A binder for this RNase H type-1 domain-containing protein faces a chemically mixed surface. Greasy side chains on its strands lie beside exposed backbone groups and charged helix residues, and covering a polar group costs energy unless something replaces the water it loses.

Target sequence: MIKVYIDASTKGNPGPSGGGILIIHENKQEQLTVPLSDGSNHQAEFEVFLKTLEILKEKGWVNETILCYSDSKVLVSTIDKNHTNNESFSSLLYEIQQLLAQFHLLILQWIPESKNKGADNLARQALQKQLNP

Starting antibody Fv: VH: EVQLVESGGGLIQPGGSLRLSCAASGFNIGYQHLSWVRQAPGKGLEWVSVILANDKTYYADSVKGRFTISRDNSKNTLYLQMSSLRAEDTAVYYCARRAVAGSGYWGQGTMVTVSS VL: DIQMTQSPFTLSASVGDRVTITCRASQSISDFLNWYQQKPGKAPKLLIYAADFLASGVPSRFSGSESGTDFTLTISSLQPEDFATYYCQQFYSASWTFGQGTKVEIK

Predicted complex (target, then binder):
């Protein structure tokens, strides 16, 4: 069983971005900061989710039950609908769909921002690393 | 808006076959986890079957070998093919999607009655 | 299979009462638990998701909590519209399981 919290932080809109990924596996916590592409704050949320799926696959966890939390309503609703009319998200959505098909049981669940502080802090750290290399 | 609408229920004799449909709108059913859940009159909720985002399927022991879940992405529709029906299969059948984004999505249900 | 043991099966209460319903999982399921409300002739309605998050449009008098494998739904001040049957449901497994239900009746 795996729980994951994700968030993105962007300076400006659009602008430099960083991703925070908090993984809880077997009562052990992993705190990850990842660089993201420059873009809008919504694009950053999609990219951090995509990178999360890639990391979970690289760890060999595709057959695990995974609950992933995000405070982005745009991300969660787009994955939930499995469709977007927004061209800026359509390429990211396609890549996410291809990865999701490889997972046994991964669920993306929305949570309020106030319940996502750990991932938010990691995303801000990731952004600062981008701004001060 | 997300909607799930079941159809295909009715009265059938024991040993008969029936196919239930669940038409989805407001989302694409591809790469989704989708379930059938049933409720016998005056009884609780009973999970029947699931098709996962990776197309793997699972069934309750009470229906294994008799029911088949499937989906047709081109029609945005989930199916439950039921065969060798028994009186104890009498229930309202719901299609449901896993709770996401603070919302749970269930259809209104379709009634299946198995009796002589 | 993950068994969900729900109690009580029937509960009589008055408007304004604090109502507590419990559900116990036969193994660890973390916070992979939902609570539903069902009124006669209607589909189940999501109340609480992931053990303690309030579903959209659900009044704040509803809350959920967890301790180990024990899960609790609380209605802080019962209202007339809250007379219904309540179900817990685990979603940790691909094979869902529901509690047997708790019917809340007017005293």
């Amino acid at each position: 069983m795996i729980k994951v919290y994700i968030d993105a932080s962007t300076k400006g809109n659009p602008g430099p971005s960083g991703g925070g990924i908090l993984i809880i596996h077997e009562n052990k916590q992993e705190q990850l900061t990842v660089p993201l592409s420059d873009g809008s704050n919504h694009q950053a949320e999609f990219e951090v989710f995509l990178k999360t799926l890639e990391i979970l696959k690289e760890k060999g966890w595709v057959n695990e039950t995974i609950l992933c939390y995000s405070d982005s309503k745009v991300l969660v609703s787009t994955i939930d609908k499995n469709h977007t009319n927004n061209e800026s998200f359509s390429s990211l959505l396609y890549e996410i769909q291809q990865l999701l098909a490889q997972f046994h049981l991964l669920i993306l669940q929305w949570i309020p921002e106030s319940k996502n502080k750990g991932a938010d802090n990691l995303a801000r750290q990731a952004l600062q690393k981008q701004l001060n290399p | 808006e997300v909607q799930l609408v079941e159809s295909g229920g009715g009265l059938i004799q024991p040993g008969g076959s029936l196919r239930l449909s669940c038409a989805a709108s407001g989302f694409n059913i591809g790469y989704q986890h989708l379930s059938w859940v049933r409720q016998a009159p005056g009884k609780g909720l009973e999970w029947v079957s699931v098709i996962l985002a990776n197309d793997k399927t699972y069934y309750a022991d009470s229906v294994k070998g008799r029911f088949t879940i499937s989906r047709d992405n081109s029609k945005n529709t989930l199916y439950l093919q039921m065969s060798s029906l028994r009186a104890e299969d009498t229930a309202v059948y719901y299609c449901a999607r896993r709770a996401v984004a603070g919302s749970g999505y269930w259809g209104q249900g379709t009634m299946v009655t198995v009796s002589s | 299979d993950i068994q969900m043991t729900q109690s009580p099966f029937t509960l009589s209460a008055s408007v304004g009462d604090r109502v507590t319903i419990t559900c116990r999982a036969s193994q660890s399921i973390s916070d992979f638990l939902n609570w539903y409300q069902q009124k006669p002739g209607k589909a189940p309605k999501l109340l609480i998701y992931a053990a303690d998050f309030l579903a959209s449009g659900v009044p704040s008098r509803f809350s959920g909590s967890e301790s180990g494998t024990d899960f609790t739904l609380t209605i802080s001040s019962l209202q007339p519209e809250d007379f219904a049957t309540y179900y817990c449901q685990q979603f940790y497994s691909a094979s869902w399981t529901f509690g047997q239900g708790t019917k809340v009746e007017i005293k």

All structures and binding changes here are computed predictions, not observations. Numbering is sequential along each chain; H: and L: mark the antibody's heavy and light chains, and unprefixed residues belong to the target.

## Step 1: An aromatic in CDR-L3

According to the prediction, L:Y92L binds the target better than the starting design. Leucine, like tyrosine, rests against Met1 and Thr65 and hydrogen-bonds to Thr65 through its backbone, so the ring seems dispensable. Contacts shift elsewhere too, leaving the cause uncertain. This variant becomes the working design.

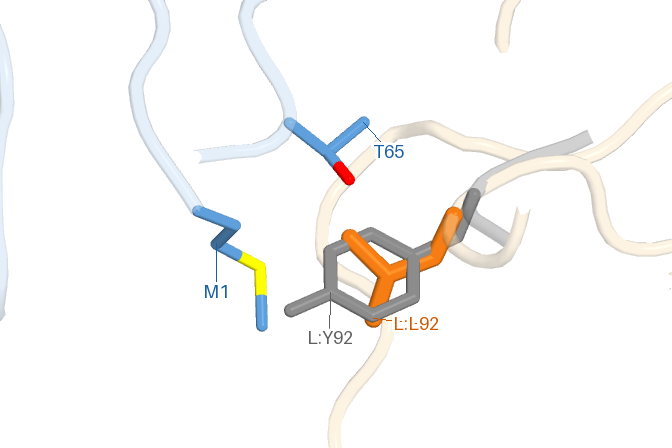
L:Y92L beside Met1 and Thr65, with the old side chain gray, the new one orange and target residues blue. In every panel, a dashed line is a polar contact in that particular model; the text goes by what most predictions agree on, which may be fewer bonds.

## Step 2: The CDR-H3 backbone

With H:A99P, predicted binding improves. Alanine's backbone hydrogen bond to Gln109 disappears, and proline only grazes that residue, while H:Gln32 gains a bond to Asp80. Proline may help by stiffening the loop, and it is kept.

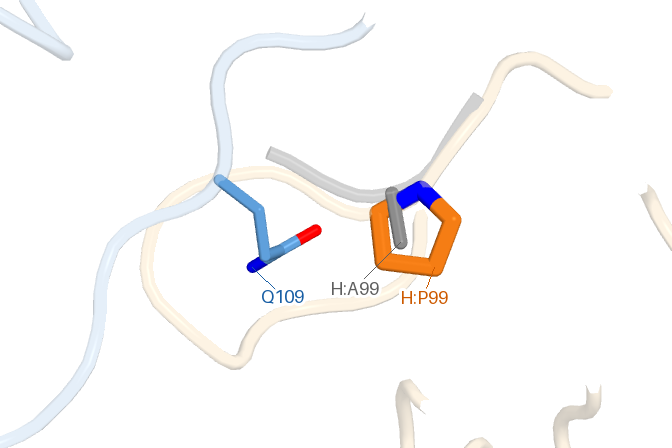
H:A99P near Gln109.

## Step 3: The margin of CDR-L3

In the L:S93N variant, the modelled hold on the target is much weaker. Serine only brushes Leu105, and the asparagine variant yields no reliable bound structure, so contacts cannot explain the loss. Serine stays.

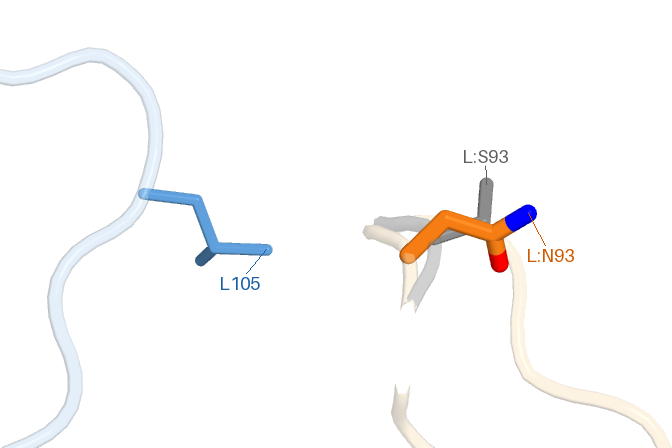
L:S93N near Leu105.

## Step 4: Facing an aspartate

The H:V100S variant is expected to bind more tightly than the working design. Valine presses a nonpolar side chain against Asp80; serine offers it a hydrogen bond and also pairs backbone to backbone with Trp110. Satisfying the acidic residue plausibly explains the gain, and serine is adopted.

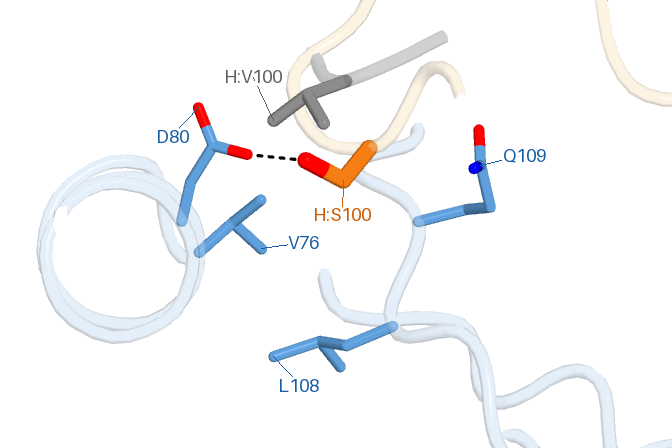
H:V100S among Val76, Asp80, Leu108 and Gln109.

## Step 5: Two light-chain rings

Applied together, L:F32T and L:Y49R favor binding in the model. In CDR-L1, phenylalanine spans Met1, Thr65, Ile66 and Leu67, whereas threonine touches only Leu67. In the framework, arginine preserves tyrosine's hydrogen bond to the Trp110 backbone and adds one to Gln109. L:Asp52 gains a salt bridge with Lys115 as L:Asp31 loses one with Lys3. Both mutations carry forward, their shares unresolved by this step.

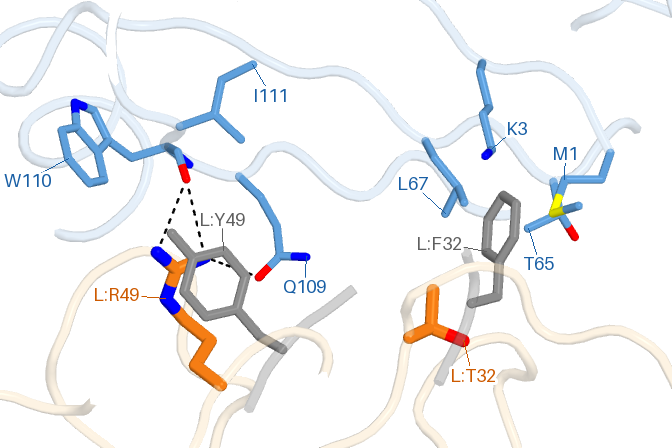
L:F32T and L:Y49R with Met1, Lys3, Thr65, Leu67 and Gln109 to Ile111.

## Step 6: Charge and bulk

When H:G26D and L:L92W are introduced, predicted binding is greatly weakened. In CDR-H1, aspartate remains as peripheral to Lys81 as glycine. Tryptophan contacts Met1 and Thr65, where leucine by now contacts Met1 and Leu67. Hydrogen bonds from H:His33 to Leu106 and L:Arg49 to Gln109 vanish, suggesting a shifted fit that either mutation could cause. Both are dropped.

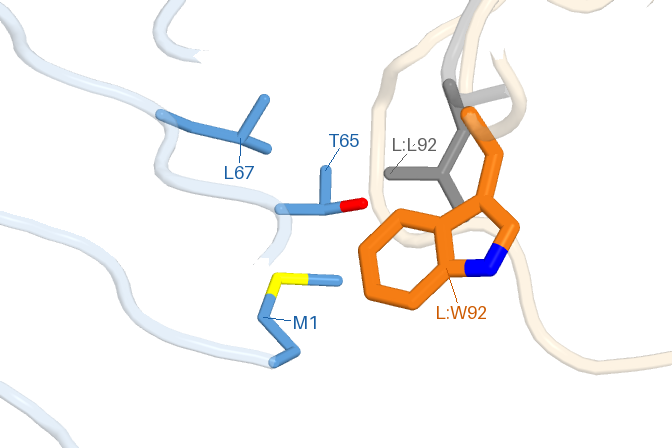
L:L92W with Met1, Thr65 and Leu67.

## Step 7: Neighbors in CDR-H1

The variant combining H:Q32L and H:H33W is predicted to bind far worse than the working design. Glutamine hydrogen-bonds to the backbone of Ile79 and Asp80, and histidine to that of Leu106. Their replacements offer only packing, leucine on Asn82 and tryptophan on Leu105 and Ile107. Nonpolar contact probably cannot repay the lost bonds, and neither mutation survives.

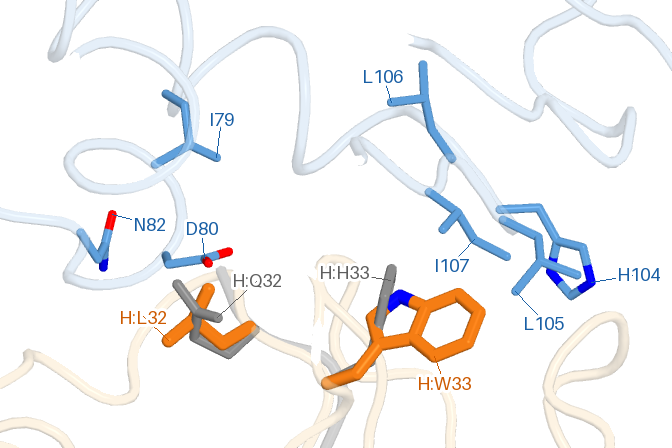
H:Q32L and H:H33W with Ile79, Asp80, Asn82 and His104 to Ile107.

## Step 8: A framework reversion

With L:R49Y, computed binding suffers badly. Tyrosine still bonds to the Trp110 backbone but merely leans on Gln109, which arginine hydrogen-bonds. The reversion shows that arginine matters in this background, perhaps because it satisfies both partners, and it is retained.

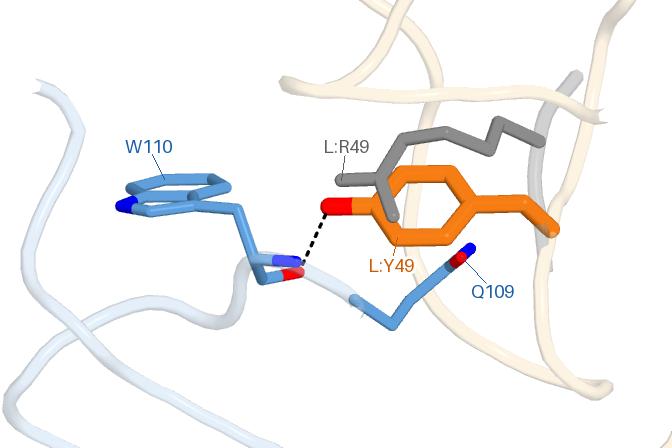
L:R49Y beside Gln109 and Trp110.

## Step 9: A methyl group in CDR-H3

H:A101G leaves the binder with a weaker predicted hold. Alanine only skims Val76, Asp80 and Trp110, and glycine's contacts are similarly faint. Yet H:Ser100 loses its backbone bond to Trp110, and L:Arg49 its bond to Gln109. Glycine may loosen the loop; alanine remains.

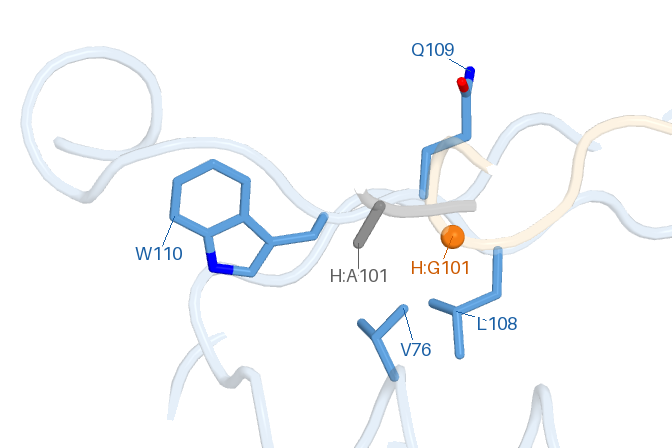
H:A101G with Val76, Leu108, Gln109 and Trp110.

## Step 10: CDR-H1 beside a target loop

Taken alone, H:N28T is expected to bind about as tightly as the working design. Both residues pair with the Lys81 backbone, lie against Asn82 and hydrogen-bond to it, threonine through its own backbone. The main chain seems to do much of the work, and asparagine is left in place.

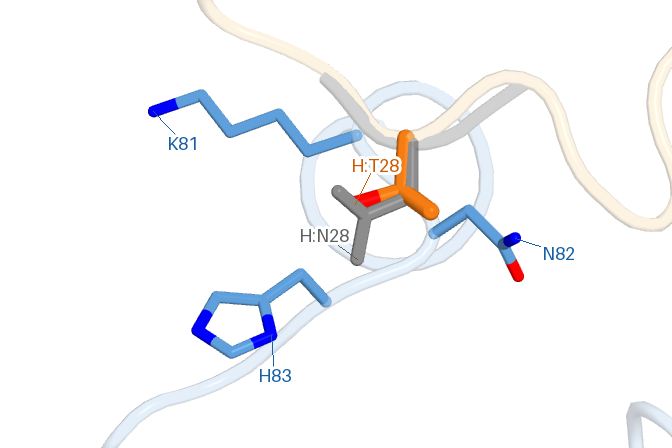
H:N28T beside Lys81, Asn82 and His83.

## Step 11: Two isoleucines on the target

Applied to the working design, H:R98L and L:F53I jointly favor predicted binding. In CDR-H3, leucine takes over arginine's contact with Ile107, plausibly sparing the cost of burying a charge. In CDR-L2, isoleucine covers Ile111, Pro112 and Lys115 just as phenylalanine does. H:Pro99 also gains a backbone bond to Gln109. Both are kept, though neither can be credited separately.

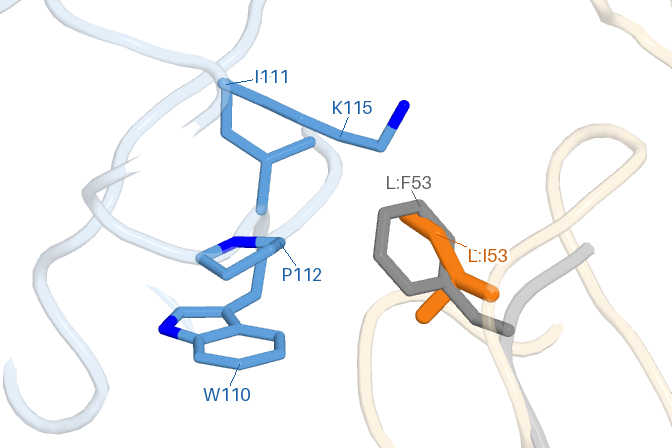
L:F53I with Trp110, Ile111, Pro112 and Lys115.

## Step 12: Rings in the heavy chain

When H:Q32H and H:L98F are introduced, modelled binding is severely weakened. Glutamine's bonds to the Ile79 and Asp80 backbone and leucine's contact with Ile107 are both at stake, but no trustworthy complex emerges to reveal their fate. The pair is discarded.

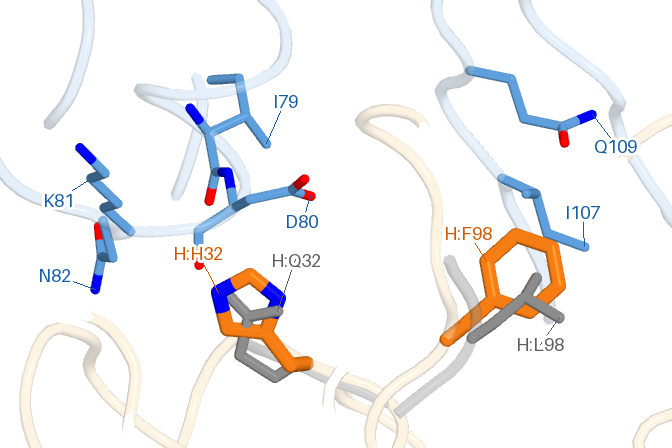
H:Q32H and H:L98F with Ile79 to Asn82, Ile107 and Gln109.

## Step 13: A shorter framework side chain

According to the prediction, L:R49S binds worse than the working design. Serine keeps the hydrogen bond to Gln109 but gives up arginine's backbone bond and packing with Trp110. Tyrosine and serine thus each supply only part of what arginine does, which may explain both results. Arginine stays.

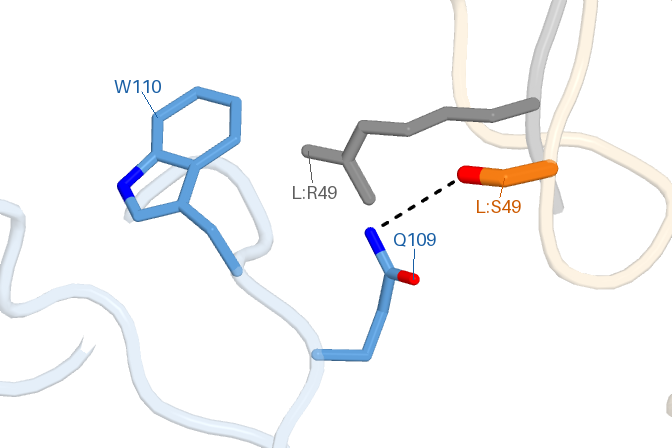
L:R49S beside Gln109 and Trp110.

## Step 14: A cation in CDR-H3

With H:S100R, predicted binding is essentially unaffected. Arginine replaces serine's hydrogen bond to Asp80 with a salt bridge, retains the Trp110 pairing and reaches Val76 and the Leu108 backbone. Desolvating and ordering the long side chain may cancel these additions. Serine is retained.

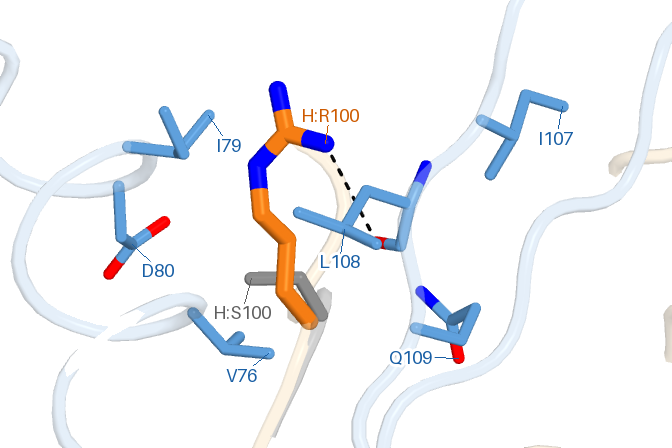
H:S100R among Val76, Ile79, Asp80 and Ile107 to Gln109.

## Step 15: Two serines

With H:S100A and L:S93N together, the computed hold is weaker. Alanine keeps the backbone pairing with Trp110 but loses the bond to Asp80, while asparagine, like serine, scarcely meets Leu105. Since L:S93N is already unfavorable alone in an earlier background, the missing hydroxyl cannot be singled out. Neither is adopted.

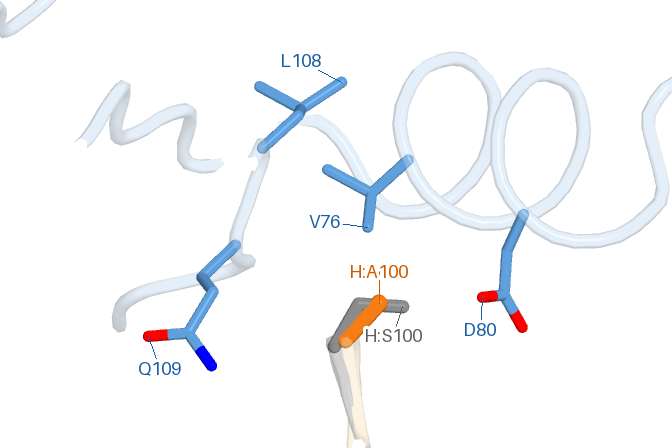
H:S100A with Val76, Asp80, Leu108 and Gln109.

## What the target asks of a binder

The best design emerges from step 11 and is predicted to bind far better than the start, with a confidently modelled interface. It carries H:R98L, H:A99P, H:V100S, L:F32T, L:Y49R, L:F53I and L:Y92L.

Final sequence: VH: EVQLVESGGGLIQPGGSLRLSCAASGFNIGYQHLSWVRQAPGKGLEWVSVILANDKTYYADSVKGRFTISRDNSKNTLYLQMSSLRAEDTAVYYCARLPSAGSGYWGQGTMVTVSS VL: DIQMTQSPFTLSASVGDRVTITCRASQSISDTLNWYQQKPGKAPKLLIRAADILASGVPSRFSGSESGTDFTLTISSLQPEDFATYYCQQFLSASWTFGQGTKVEIK

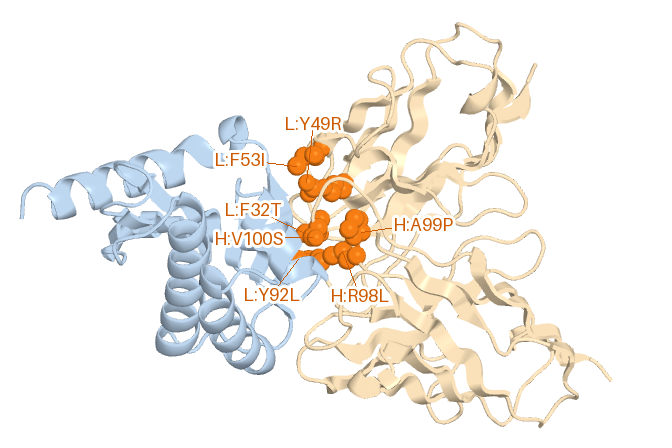
The final complex, with the target pale blue, the binder pale orange and side chains that differ from the start as orange spheres.

The predictions favor polar partners around Asp80: H:Arg97 for a salt bridge, H:Gln32 for the backbone, and serine or arginine at H:100. Along the strands, they favor arginine at L:49 to engage both Gln109 and Trp110, with H:His33 bonding to the Leu106 backbone. Proline at H:99 and alanine at H:101 appear to support the loop's shape.

Aliphatic side chains suit the nonpolar patches: leucine at L:92 against Met1 and, on paired evidence only, leucine at H:98 against Ile107 and isoleucine at L:53 against Ile111 and Pro112.

The predictions disfavor asparagine at L:93, glycine at H:101 and tyrosine or serine at L:49. Less certainly, since these mutations come in pairs, they warn against replacing H:Gln32 or introducing rings larger than the favored side chains at H:33, H:98 and L:92.